# Interface mutations in a minibinder against a bacterial DUF4286 protein

Target, a bacterial DUF4286 domain-containing protein: MYIYNVTVNIEKSVHDEWLAWMKETHIPDVMSTGMFVSNRILHVMVEEEAGITYSIQYEVKDMETLKLYHEMYAPKLQAEHTEKFKDKFVAFRTILRVEHNHKPE

Starting minibinder, 85 residues: SEALRKKIEDVIYKVAQKTGVLGEAEVSPDVDLVQQARTLLILVRRFATDPKYDDLFDELFAILEAVENEAELDAALSRIDRIVQ

In silico complex, binder last:
Amino acid sequence: MYIYNVTVNIEKSVHDEWLAWMKETHIPDVMSTGMFVSNRILHVMVEEEAGITYSIQYEVKDMETLKLYHEMYAPKLQAEHTEKFKDKFVAFRTILRVEHNHKPE
Amino acid sequence: SEALRKKIEDVIYKVAQKTGVLGEAEVSPDVDLVQQARTLLILVRRFATDPKYDDLFDELFAILEAVENEAELDAALSRIDRIVQ
């Protein structure tokens, strides 16, 4: 089990619009591909020199599924984000391996 | 320019690799590529938590802090590329 982690620094001027669009449109579109088992979006609580930082985490079963997402879906979905928030963000994409997932019960 | 945006992405990838982070950067099209490079280095630093890289990051940030325009950014990225080779 892996997490496809997208760290975005978004300019303050568009933050409210971006966050709403992420929750209402972009994340649902990414999830609708069927490639990811879950998502969460997290405000990264750090002192910022510029912008506001979020972590968008998509849980994926294995690396093969993530590779398929990148080949089939990622170009279009990333382009939609870039076109809408052009000049207002940077992103840094990392892959995390889940070493433990503890649930109550 | 597109060449400079790609150079930022390539150099940040190399910094991430040097410091044990598997990650890829995206620069959005804008007029402030210097700020985007600085922000991306901050993002990489947050993942590269081993303190043995603290001096390396201090050096890289000092290089980027001195940059005032795109010509200086290009030279700074070349210098960073050589450091993280």
């Amino acid at each position: 089990m892996y997490i496809y982690n997208v760290t975005v620094n978004i300019e303050k001027s568009v933050h409210d619009e971006w966050l709403a669009w992420m929750k209402e449109t972009h994340i649902p579109d990414v999830m609708s591909t069927g490639m990811f088992v879950s998502n969460r979006i997290l405000h990264v609580m750090v002192e910022e020199e510029a912008g506001i930082t979020y972590s968008i985490q998509y849980e994926v079963k294995d690396m093969e599924t993530l590779k398929l997402y990148h080949e089939m879906y990622a170009p279009k979905l990333q382009a939609e984000h870039t076109e809408k928030f052009k000049d207002k963000f940077v992103a840094f994409r990392t892959i995390l391996r889940v070493e433990h997932n503890h649930k109550p019960e | 320019s597109e060449a400079l945006r790609k150079k930022i992405e390539d150099v940040i990838y190399k910094v991430a690799q040097k410091t044990g982070v598997l990650g890829e950067a995206e620069v959005s099209p804008d007029v402030d590529l210097v700020q985007q490079a600085r922000t991306l280095l901050i993002l990489v630093r947050r993942f590269a938590t081993d303190p043995k890289y603290d001096d390396l990051f201090d050096e890289l940030f000092a290089i980027l802090e001195a940059v005032e325009n795109e010509a200086e950014l290009d030279a700074a990225l070349s210098r960073i590329d050589r450091i993280v080779q």

The site lay on the target's β-sheet and adjoining loops. The binder's strand paired with target Ala91 and Arg93, its first two helices gathered around target Phe92, and the loop after its strand ran past target Asp87. Binder Arg46 reached an acidic target loop at Glu48.

All structures and binding changes were computed by modelling each variant's interface, not measured. Each variant was built on and compared with the baseline, the best design up to that point.

## E24W and A25F

Variant E24W/A25F was predicted to bind far more loosely than the baseline. In the binder's strand, Glu24 had formed a backbone hydrogen bond with target Arg93, while Ala25 had grazed target Ala91 and Phe92. The variant could not be placed reliably. The aromatic rings may have obstructed strand pairing, but their effects were not separated.

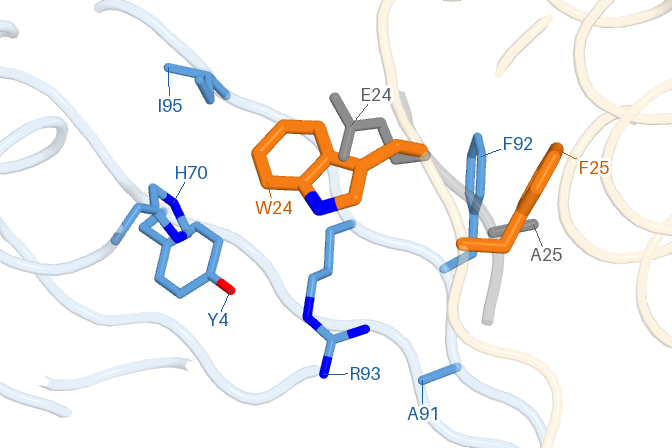
E24W and A25F beside target Ala91, Phe92 and Arg93, with old side chains gray, new ones orange and target residues blue. These views use one predicted model apiece and draw its polar contacts as dashes; the description keeps to bonds found in a majority of the models.

## G23I and L43V

In the modelled complex, G23I with L43V sharply reduced affinity. Binder Gly23 had lain lightly against target Phe92, Arg93 and Thr94, and Leu43 in helix 2 had rested on target Thr7 and Phe92. No dependable arrangement emerged. Crowding at the strand or a shorter reach from the helix could have been responsible.

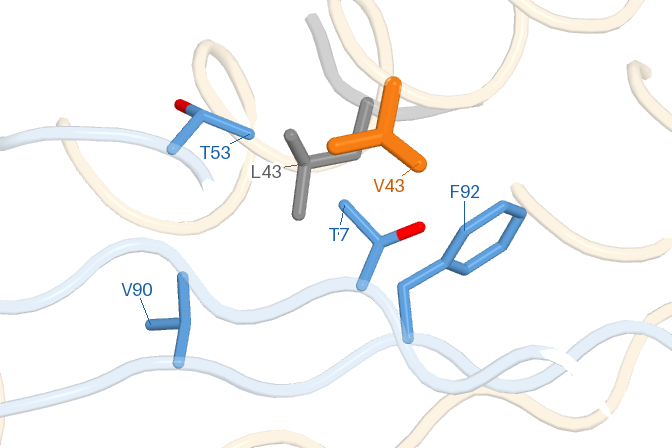
L43V with target Thr7, Thr53, Val90 and Phe92.

## A25Q and S28K

With A25Q and S28K applied, predicted binding fell steeply. Binder Ser28 had leaned on target Phe89 and hydrogen-bonded to its backbone, a short-range interaction that lysine would struggle to reproduce. Glutamine also added bulk at Ala25. The binding mode became uncertain, leaving either mutation a possible cause.

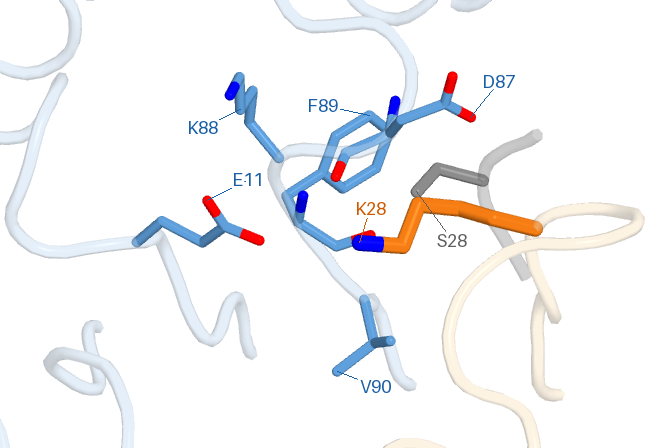
S28K with target Asp87, Lys88, Phe89 and Val90.

## Q36L

Q36L greatly weakened computed binding. Gln36, in binder helix 2, had rested against target Val90. Leucine might seem a natural partner for valine, but the variant yielded no trustworthy complex. Its branched side chain may have fitted poorly, though no contacts were available to confirm this. The starting design remained the baseline.

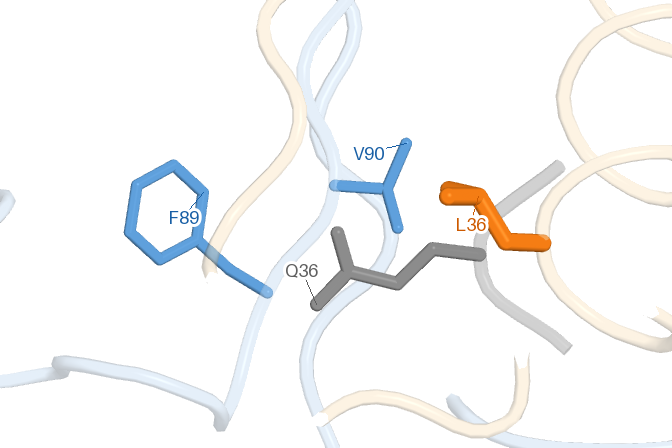
Q36L with target Phe89 and Val90.

## D30G and F47E

Within the binding region, D30G and F47E strongly favored predicted binding. Binder Asp30 had bonded through its backbone to target Asp87, but had also held a negative charge beside that acidic residue. Gly30 only brushed Asp87, plausibly relieving the repulsion, and binder Pro29 gained contact with target Thr82.

In helix 2, Phe47 had covered target Phe92 and Thr94, whereas Glu47 retained only Phe92. Neither mutation could be credited alone, and both were carried forward.

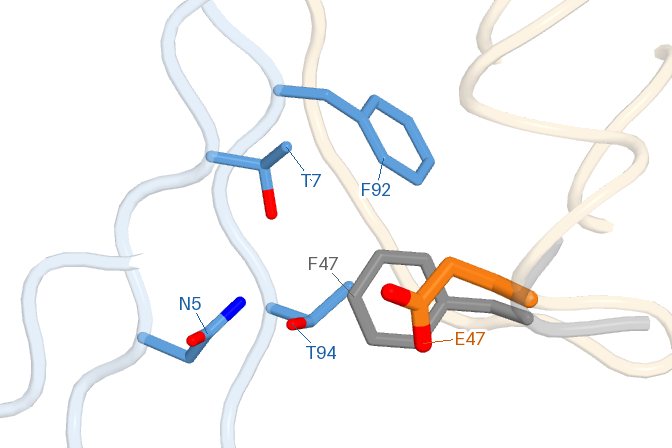
F47E with target Asn5, Thr7, Phe92 and Thr94.

## A16S and E24M

Variant A16S/E24M was predicted to bind on par with the baseline and was not kept. Ser16 in binder helix 1 met target Phe92 as alanine had, and Met24 preserved the backbone hydrogen bond to target Arg93. That bond uses no side-chain atoms, which may explain why glutamate was replaceable here.

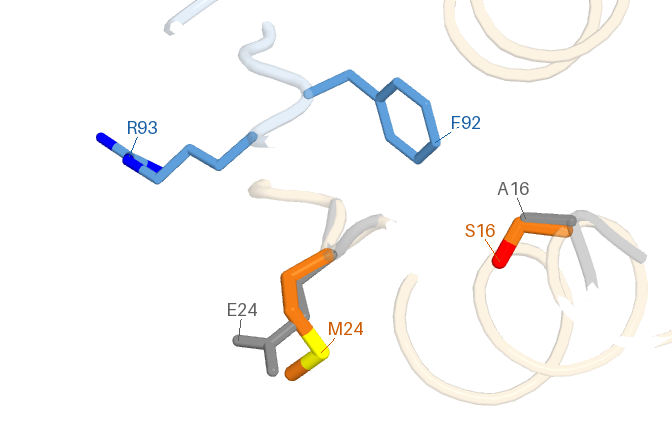
E24M and A16S with target Phe92 and Arg93.

## D32N

For the modelled complex, D32N was an affinity-enhancing change. Asp32 in the binder loop had made no persistent target contact, while Asn32 hydrogen-bonded through its backbone to target Asp87. Replacing the carboxylate with a neutral amide of similar size probably let the loop approach that acidic residue. D32N joined the baseline.

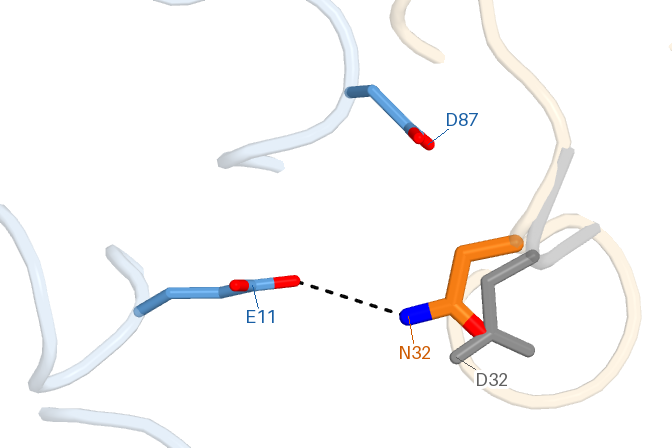
D32N with target Glu11 and Asp87.

## R46N

With R46N applied, expected binding was reduced. From binder helix 2, Arg46 had lain against target Val46, formed a salt bridge with target Glu48 and hydrogen-bonded to target Thr53. Asn46 kept only a glancing contact with the valine, apparently lacking both the reach and the charge. Arginine was retained.

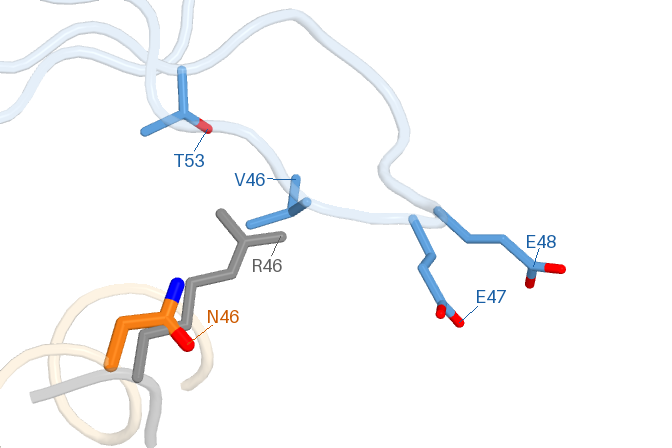
R46N with target Val46, Glu47, Glu48 and Thr53.

## I42R

I42R weakened predicted binding and was dropped. Ile42 in binder helix 2 had had no stable target partner, whereas Arg42 formed salt bridges with target Glu48 and Glu49. Binder Pro29 also gained contact with target Lys86, but binder Arg46 lost its hydrogen bond to target Thr53.

The arginines may have competed for the same acidic loop, or isoleucine may have supported the binder's fold. The contacts alone did not settle the cause.

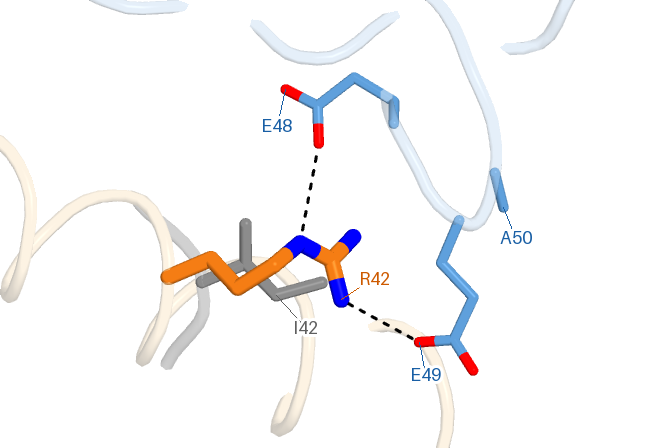
I42R with target Glu48, Glu49 and Ala50.

## Q36A

At the interface, Q36A favored computed binding. In this baseline, binder Gln36 had hydrogen-bonded to target Asp87 and pressed against target Val90, while Ala36 merely skimmed Val90. Binder Val31 and Asn32 lost their backbone bonds to target Asp87, and Pro29 left target Thr82.

In exchange, binder Ser28 gained a backbone-to-backbone hydrogen bond with target Phe89, Ile12 settled on target Phe92, and Leu22 met target Ile95. The small side chain may have allowed a closer overall fit that leucine had not, although Q36L was tried on an earlier baseline. Q36A was carried forward.

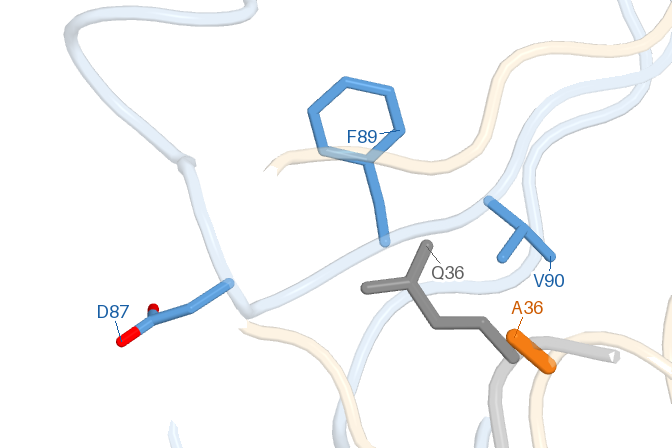
Q36A with target Asp87, Phe89 and Val90.

## S28I

Variant S28I was predicted to bind far more loosely than the baseline. Binder Ser28 had hydrogen-bonded through its hydroxyl to the backbones of target Asp87 and Phe89, and through its own backbone to Phe89. Ile28 contacted target Thr82, Lys86 and Phe89 but made none of those bonds.

Binder Glu26 also lost its packing against target Phe89, and binder Glu47 its bond to target Thr94. Nonpolar contact apparently could not replace the polar anchoring, and serine stayed.

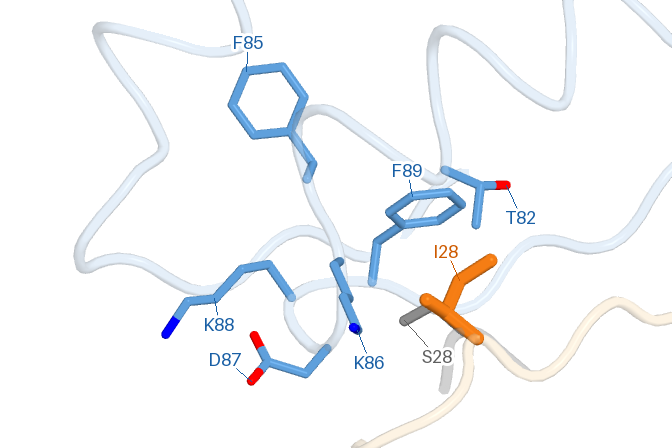
S28I with target Thr82, Lys86, Asp87 and Phe89.

## L22I and L43M

In the computed complex, L22I with L43M was about neutral for affinity. Binder Leu22 had rested on target Ile95, which Ile22 only grazed. Met43 kept leucine's contacts with target Thr7 and Phe92 and extended to target Val8 and Asn9, while binder Arg46 picked up target Val44. The rearranged packing brought no clear advantage, and neither mutation was kept.

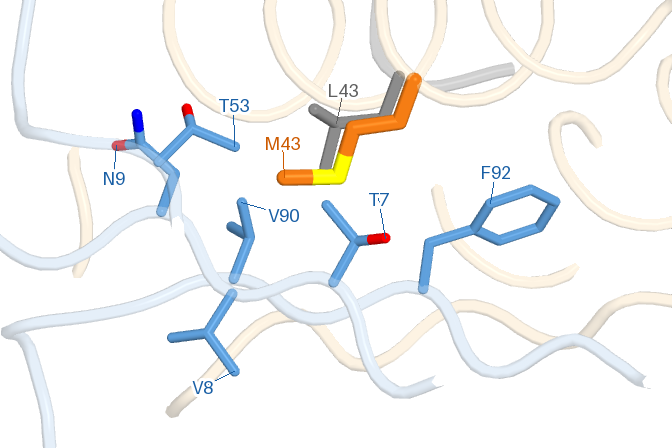
L43M with target Thr7, Val8, Asn9 and Phe92.

## E47Q and E65D

With E47Q and E65D applied, predicted binding was maintained. Binder Gln47 preserved glutamate's packing and hydrogen bond at target Thr94, adding a bond to target Thr7 and contact with target Phe92. Binder Leu22 lost target Ile95, and position 65 in helix 3 made no lasting target contact in either form. A negative charge at binder position 47 thus seemed unnecessary. The baseline was unchanged.

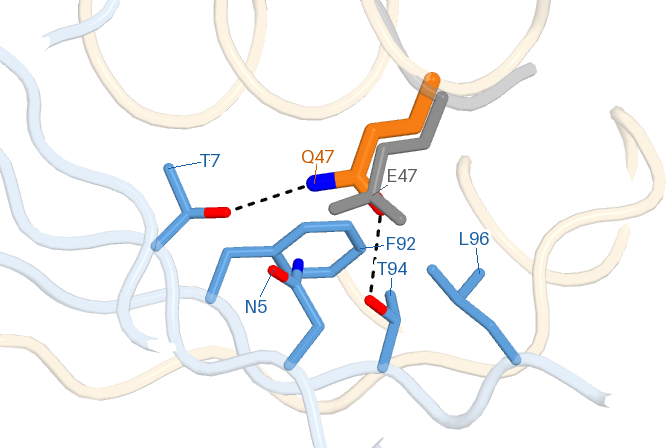
E47Q with target Thr7, Phe92 and Thr94.

## G23A

G23A weakened modelled binding. Ala23 in the binder strand sat against target Phe92, which glycine had only skimmed. However, binder Ala16 and Val21 lost that ring, and Leu22 lost target Ile95. The added methyl group probably acted as a wedge, holding its neighbors off the target. Glycine was retained.

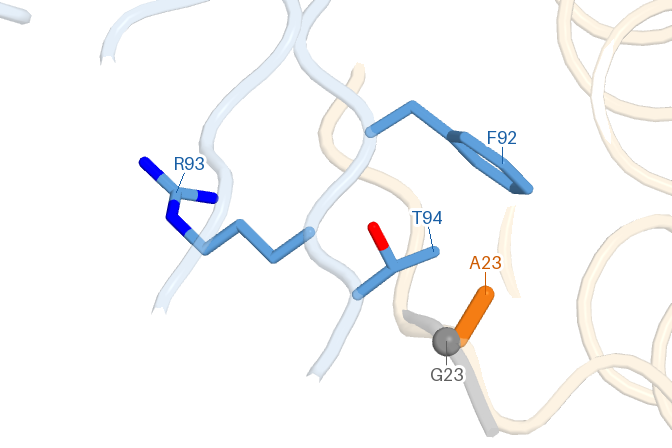
G23A with target Phe92, Arg93 and Thr94.

## A16V and A25F

Within the binding region, A16V and A25F strongly disfavored predicted binding and were discarded. Binder Val16 kept alanine's contact with target Phe92, and Phe25 packed against the ring that Ala25 had scarcely reached. Binder Ile12 lost its place there, suggesting overcrowding. Both variants containing A25F fared very poorly, but neither isolated it.

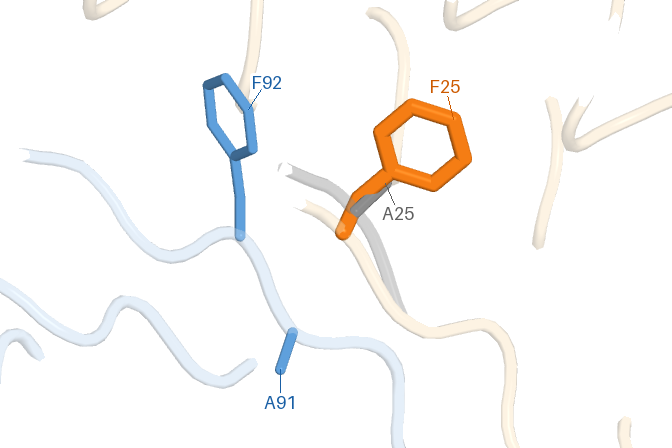
A25F with target Ala91 and Phe92.

## L43M

Variant L43M was predicted to bind about as tightly as the baseline. Binder Met43 again added target Val8 and Asn9 to leucine's contacts with Thr7 and Phe92. The wider reach gave no evident benefit, perhaps because methionine's flexibility offset it. Leucine stayed.

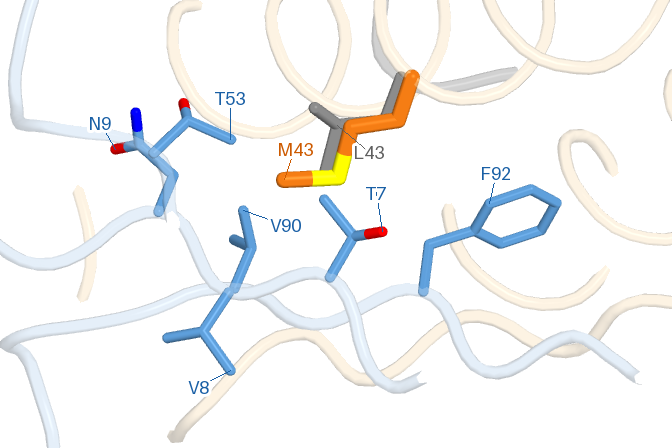
L43M with target Thr7, Val8, Asn9 and Phe92.

## The resulting design

The best design combined D30G, D32N, Q36A and F47E. It ranked far above the start, and its interface was predicted with confidence.

Final sequence: SEALRKKIEDVIYKVAQKTGVLGEAEVSPGVNLVQAARTLLILVRREATDPKYDDLFDELFAILEAVENEAELDAALSRIDRIVQ

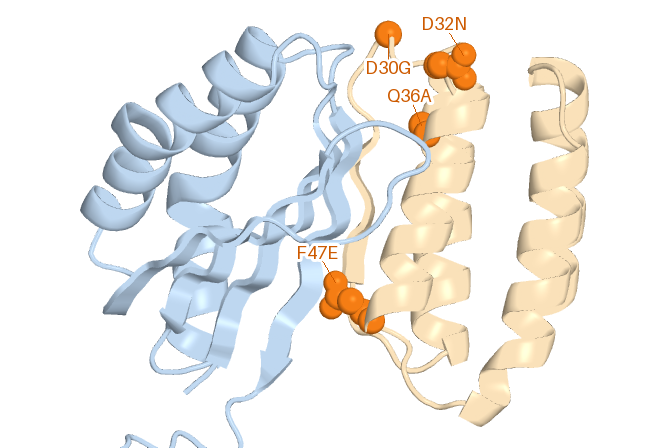
The final complex, with the target pale blue, the binder pale orange and side chains that differ from the start as orange spheres.

## What the target wanted from a binder

The predictions favored a binder strand paired through the backbones of positions 24 and 26 with target Arg93 and Ala91, with Glu26 also forming a salt bridge to Arg93. Binder Ile12, Ala16, Val21, Leu43 and Val44 formed a nonpolar pocket for target Phe92, and Thr39 and Leu40 covered target Val90. Leucine or methionine served at binder position 43. Space near Phe92 appeared limited, since every variant that enlarged Gly23 or Ala25 ranked lower.

Elsewhere on the binder, the models favored a hydrogen-bonding serine at 28, alanine at 36, and a long, positive arginine at 46 facing target Glu48. Glutamate and glutamine both suited binder position 47, beside target Thr94. Neutral residues were preferred near target Asp87, shown directly at binder position 32 and suggested at 30.

The predictions argued against acidic side chains in that loop, bulky replacements at 28 or 36, and an extra arginine at 42, where new salt bridges came with weaker expected binding.